Interviewer: We start with a nanobody designed against chorismate--pyruvate lyase from Betaproteobacteria.

The nanobody is: DVQLQESGGGLVQAGGSLRLSCAASGSISSFSYIGWWRQAPGKEREFVARISRSGSTNLADSVKGRFTISIDSAENTLALQMNRLKPEDTAVYYCFAYRGSLYWGQGTQVTVSS

The target is: MVNDVLWRAAPPALPDSMLDCLTEPASLSLRLQAGGRRFAVSVLSQGEDRVQADEAEALGLPEGQPMYARHVLLTLDDMPVVYARSAARPDCPAWLPVLRRGSRSLGLTLFGELPELDREPLRYGWLADGHPLAAAAARVQPAAGYPARRCRFLLGGSPLLLTELFLPALEDFL

How does it sit?

Designer: Every structure and binding verdict here comes from computation, not experiment. Numbering is sequential along each chain, without an antibody scheme.

In CDR3, Y98 hydrogen-bonds to target E24 and lies against target E24, L30, R31 and A34, while our L102 also meets that leucine. In CDR1, S32 hydrogen-bonds to target R31, and Y33 rests on target R31, A34 and G35. In CDR2, R50 bonds to the backbone of target G35 and F173, R53 forms a salt bridge with target D20, and N58 bonds to target R37 and the G35 backbone. From the framework, F47 covers target G36, and K64 sits near the like-charged target R37.

Interviewer: That is our parent until a variant beats it. I'm tempted to drop N58S with Y98E from the panel. Would that mean missing a better binder?

Designer: N58 bonds to target G35 and R37, and Y98 spans target E24, L30, R31 and A34. No, drop it; predicted binding declines sharply. The variant has no reliable placement, so new contacts can't be read. Glutamate probably gives up ring packing while repelling target E24.

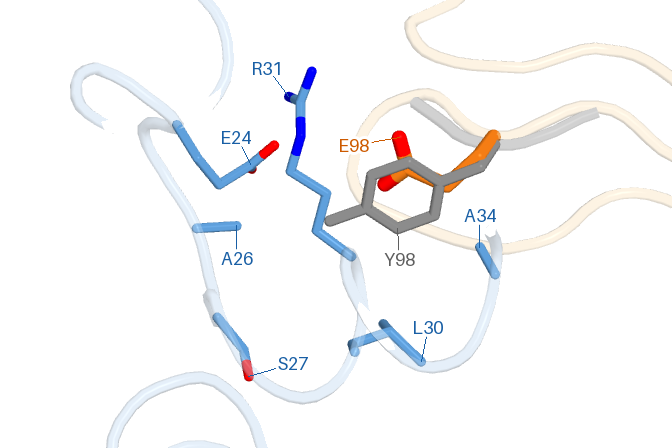
Y98E is laid onto the parent's pose near target E24, L30 and R31, with the old side chain gray, the new one orange and target residues blue. These views use one predicted model apiece and draw its polar contacts as dashes; the discussion ignores those that don't recur across predictions.

Interviewer: State whether Y33N, N58D and Y98I together are favourable or unfavourable.

Designer: Both tyrosines touch target R31 and A34, and N58 bonds to target G35 and R37. The prediction is strongly unfavourable, with no settled pose. Losing both rings may strip too much packing from the target helix.

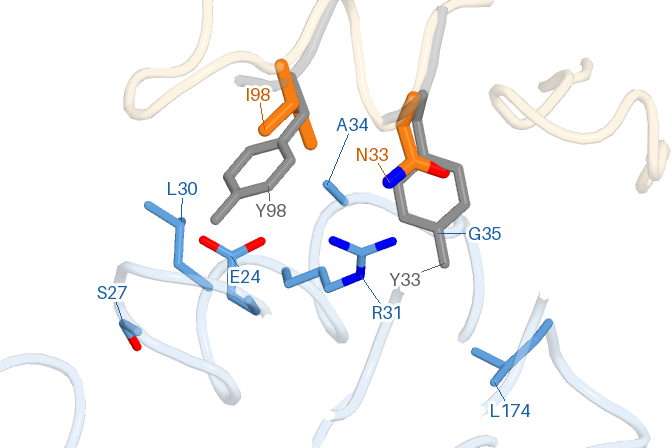
Y98I and Y33N are overlaid on the parent's pose beside target L30, R31 and A34.

Interviewer: What is the expected affinity change for Y33K, R50K and L102F?

Designer: Y33 and L102 lie along the target helix, and R50 holds the backbone of target G35 and F173. A large decrease is expected, and the placement is uncertain. Lysine reproduces neither a flat ring nor arginine's spread of hydrogen-bond donors, though any of these substitutions could be responsible.

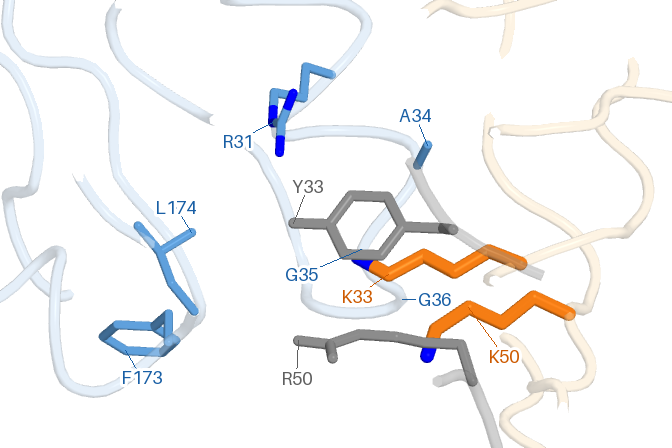
Y33K and R50K appear with target R31, G35 and F173.

Interviewer: Would I miss a better binder by dropping R50A with G100K?

Designer: R50 links target G35 and F173, whereas G100 only grazes target E24, A26 and L30. No, predicted binding falls steeply, leaving no trustworthy pose. Alanine cannot make arginine's side-chain hydrogen bonds, a plausible cause, but the lysine's effect isn't separated.

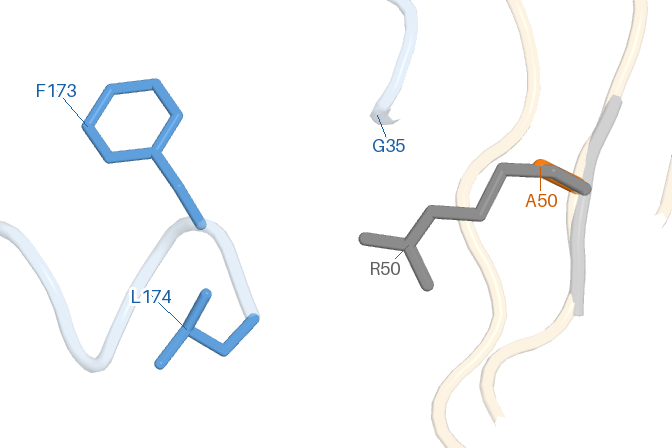
R50A is placed on the parent's pose near target G35, F173 and L174.

Interviewer: Is Y33T with S54D favourable or unfavourable?

Designer: Y33 covers target R31, A34 and G35, while S54 has no consistent partner. It is computed to be very unfavourable, with no clear binding mode. Threonine may be too short to replace the ring, and the added negative charge could also matter.

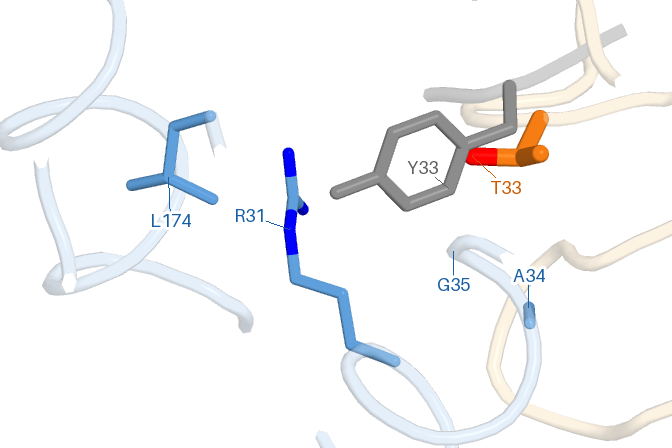
Y33T is shown beside target R31, A34 and G35.

Interviewer: What affinity change is expected from R53K with S54D?

Designer: R53 pairs with target D20, and S54 makes no lasting contact. The prediction is a large decrease, without a dependable pose. Lysine keeps the charge, so perhaps arginine's reach matters, or the aspartate, shared with the previous variant, is unwelcome near an acidic part of the target.

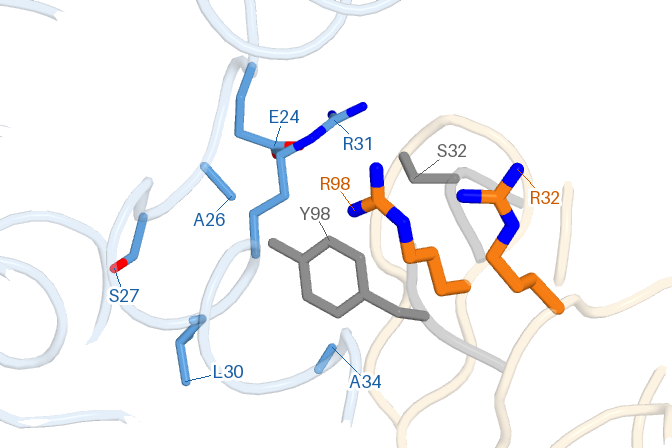
R53K and S54D are overlaid on the parent's pose near target S17 and D20.

Interviewer: I'm tempted to drop S32R, S56N and Y98R. Would that be a loss?

Designer: S32 bonds to target R31, S56 brushes target L174, and Y98 bonds to target E24. No, modelled binding is far weaker and the position unresolved. Both new arginines replace neighbours of target R31, so repulsion is a reasonable suspect.

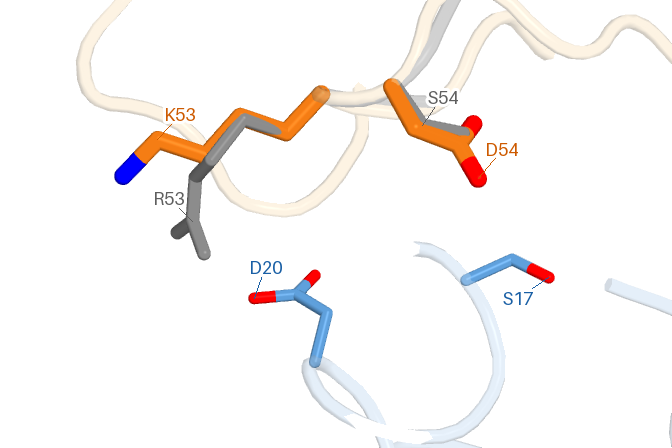
This view is the one of R53K and S54D on the parent's pose near target S17 and D20, while the preceding view, contrary to its caption, shows Y98R and S32R near target E24 and R31.

Interviewer: State whether Y33W, S54N and Y98P favour binding.

Designer: The tyrosines share target R31 and A34, and S54 has no regular contact. They are predicted to be highly unfavourable, and no convincing complex emerges. Proline removes the ring and may distort CDR3, so tryptophan can't be judged separately.

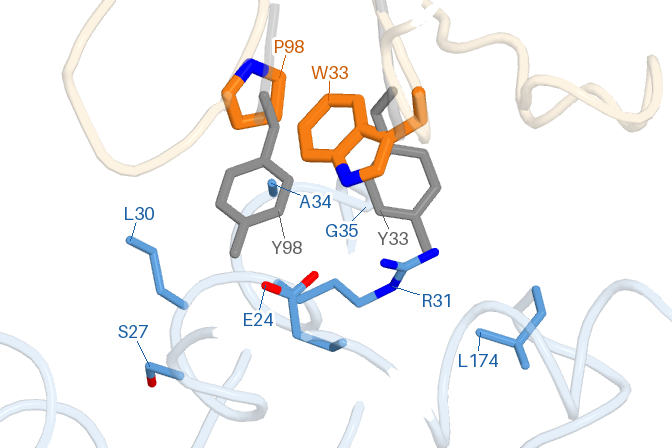
Y33W and Y98P are laid onto the parent's pose by target E24, R31 and A34.

Interviewer: What should happen to affinity with S56G, Y98F and S101Y?

Designer: The serines skim target L174 and L30 respectively, and Y98 bonds to target E24. A large drop is expected, with the pose in doubt. Phenylalanine keeps the ring but lacks the hydroxyl, which may matter, as may the bulk added at 101.

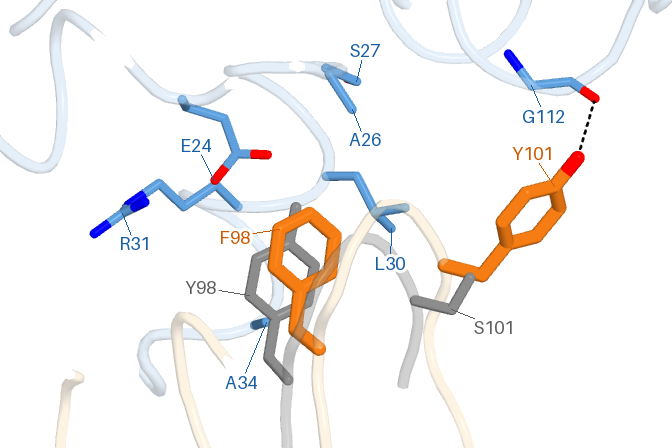
Y98F and S101Y appear with target E24, L30 and G112.

Interviewer: Can I drop N58T with Y98F without missing anything?

Designer: N58 hydrogen-bonds to target G35 and R37, and Y98 to target E24. You can; computed binding is much poorer, and no placement is reliable. This again suggests the tyrosine hydroxyl matters, although Y98F has company both times.

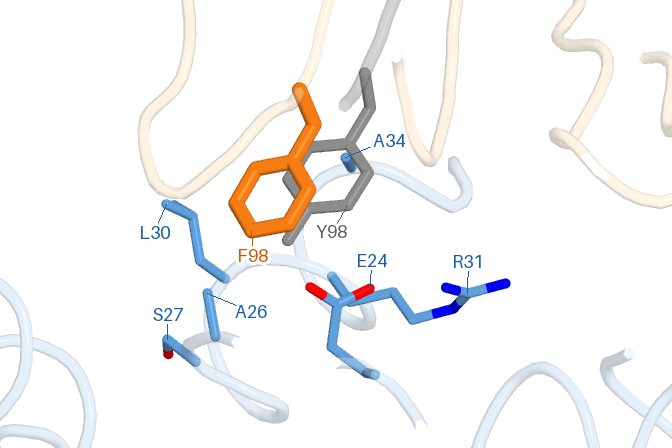
Y98F is shown among target E24, L30, R31 and A34.

Interviewer: Is S32D with S56R favourable or unfavourable?

Designer: S32 hydrogen-bonds to target R31, and S56 hardly reaches target L174. It is predicted to be favourable, and becomes the parent. D32 lies against target R31 and forms a salt bridge with it, while R56 bonds to the target L174 backbone. These gains apparently outweigh D32's closeness to the like-charged target E24 and Y33's lost contact with target R31. Neither substitution can take sole credit.

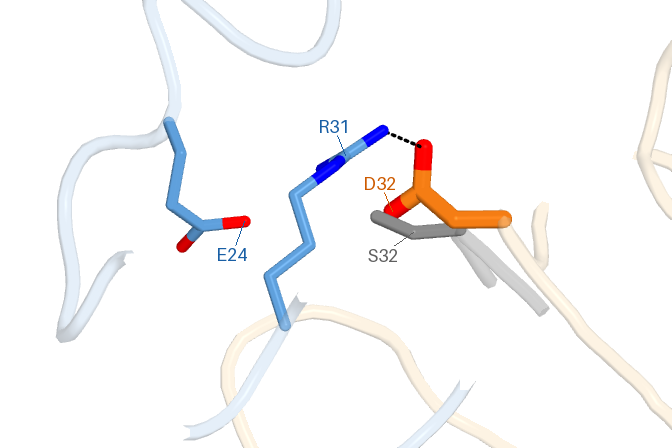
S32D is shown with target E24 and R31.

Interviewer: On that parent, what is the expected affinity change for N58K with L102M?

Designer: N58 bonds to target G35 and R37, and L102 touches target L30. None to speak of is predicted, so the parent stays. K58 loses those bonds and sits near the positive target R37, while M102 extends across target L30, Q33 and A34. A loss and a gain may be cancelling.

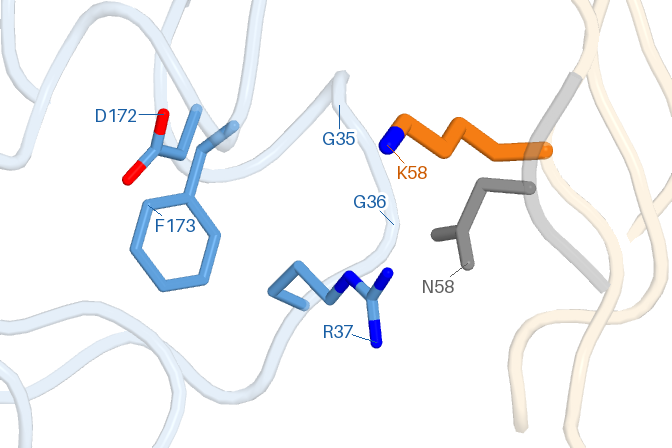
N58K appears near target G35, R37 and D172.

Interviewer: Would dropping N58Q with Y98M cost us a better binder?

Designer: N58 still holds target G35 and R37, and Y98 the patch around target E24. No, predicted binding declines greatly, with no definite pose. Methionine offers neither ring nor hydroxyl, and glutamine's extra length may misplace its amide.

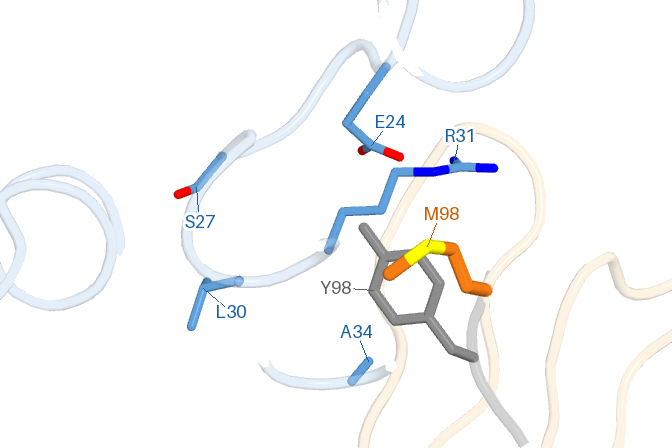
Y98M is shown beside target E24, L30 and R31.

Interviewer: State whether R53L with R56E is favourable or unfavourable.

Designer: In this parent R53 only brushes target D20, and R56 bonds to the target L174 backbone. It is modelled as strongly unfavourable, and the contacts are unresolved. Replacing positive charges with a hydrophobe and an acid probably suits the surface around target D20 and D172 poorly.

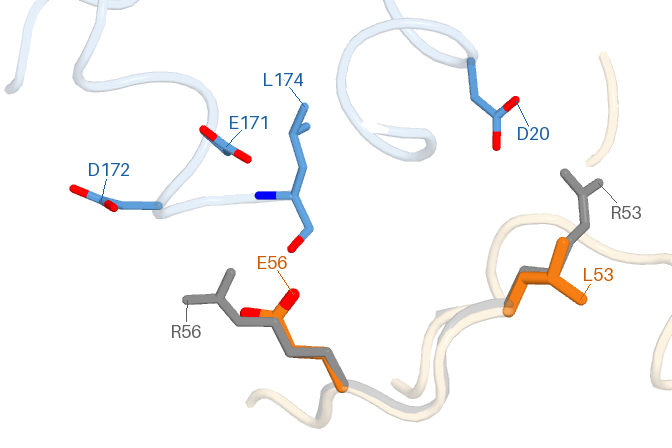
R56E and R53L are overlaid on the parent's pose near target D20, E171, D172 and L174.

Interviewer: What affinity change do you expect for R53Y with L102F?

Designer: R53 lightly touches target D20, and L102 rests on target L30. I expect a large decrease; the prediction finds no secure placement. R53's charge could help even without close contact, or a rigid ring at 102 may fit the helix badly.

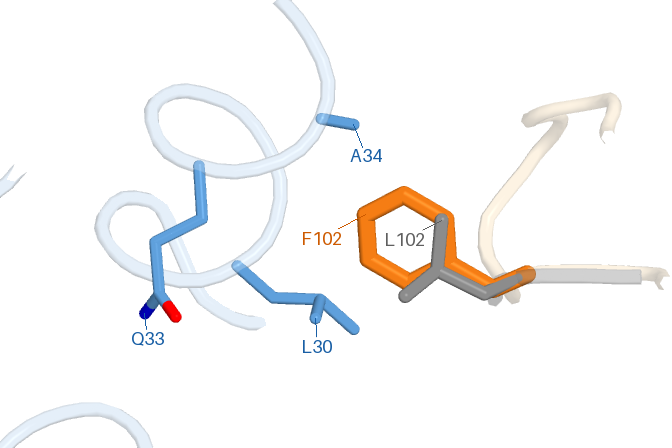
L102F is laid onto the parent's pose against target L30, Q33 and A34.

Interviewer: I'm tempted to leave out Y33S, R56Y and N58D. Would I miss a better binder?

Designer: Y33 now covers target A34 and G35, R56 bonds to target L174, and N58 to target G35 and R37. No, predicted binding is far worse, with no credible pose. Lost ring packing and a more negative CDR2 are both plausible causes.

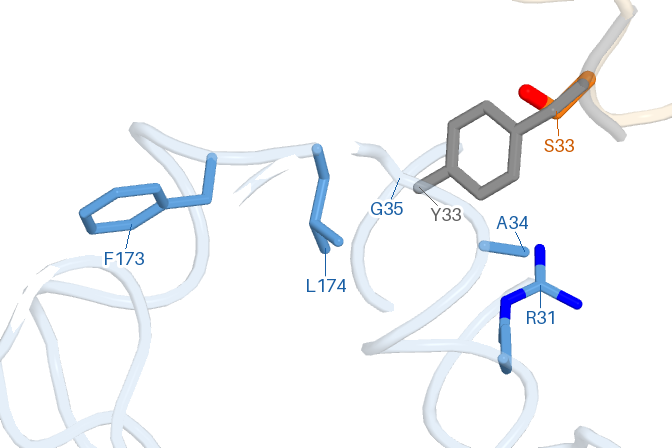
Y33S is placed on the parent's pose near target A34, G35 and F173.

Interviewer: Are G100K, S101A and L102M favourable or unfavourable together?

Designer: G100 grazes target E24, A26 and L30; S101 skims that leucine, and L102 lies against it. The prediction is favourable, and all three pass into the parent. K100 rests on target P25 and A26, M102 reaches target L30, Q33 and A34, and A101 stays marginal. Broader CDR3 packing is the likely reason. Since G100K is tolerated here, R50A looks the likelier culprit in their earlier pairing.

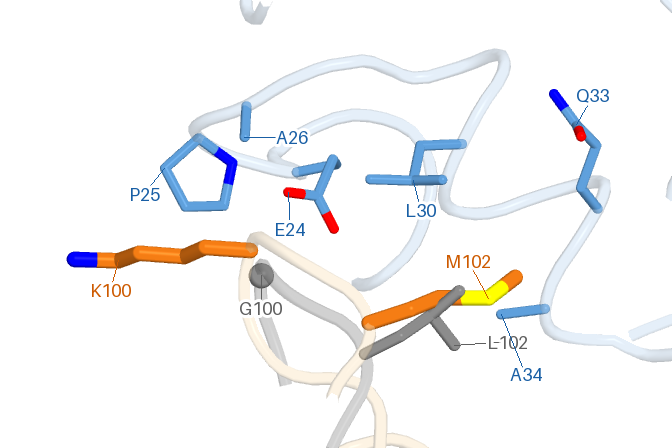
L102M and G100K appear with target P25, A26, L30, Q33 and A34.

Interviewer: What is the expected affinity change for S54G with N58K?

Designer: S54 has no stable contact, and N58 bonds to target G35 and R37. An increase is predicted, so both are carried forward. K58 now bonds to the target D172 backbone, while our W37 gains packing against target G36 and our R50 against target G35. G54 still has no steady partner. Glycine may let CDR2 settle differently, which could explain why N58K belonged to a neutral variant before, but the parent has changed too.

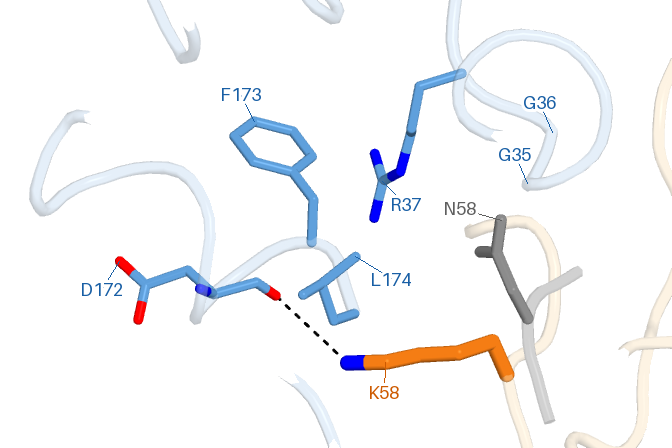
N58K is shown with target G35, G36, R37 and D172.

Interviewer: Which design comes out best overall?

Designer: The one carrying S32D, S54G, S56R, N58K, G100K, S101A and L102M. It is predicted to bind far better than the start, with a confidently modelled interface.

Its sequence is: DVQLQESGGGLVQAGGSLRLSCAASGSISSFDYIGWWRQAPGKEREFVARISRGGRTKLADSVKGRFTISIDSAENTLALQMNRLKPEDTAVYYCFAYRKAMYWGQGTQVTVSS

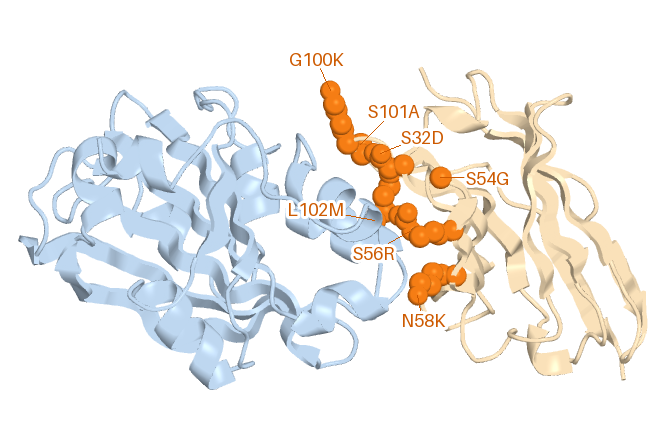
The whole final complex shows the target in pale blue and the binder in pale orange, with side chains that differ from the start as orange spheres.

Interviewer: What does this target want from a binder?

Designer: The predictions favour covering the target helix from L30 to G35 and its flanking loops. That means tyrosine at binder position 98, combining ring packing with a bond to target E24, tyrosine at 33 over target A34, and arginine at 50 for the backbone of target G35 and F173. Framework W37 and F47 meet target G36.

Around that core, they favour an acid at 32 for target R31, and long, flexible side chains at 100 and 102. CDR2 does best positively charged: in the final design R56 touches target S17 and forms a salt bridge with target D20, while K58, accompanied by glycine at 54, reaches the target D172 backbone.

They argue against adding acids to CDR2, putting phenylalanine at 102, or replacing Y33, R50, R53 or Y98, even conservatively. Every variant combines substitutions, so these preferences for single positions remain inferences.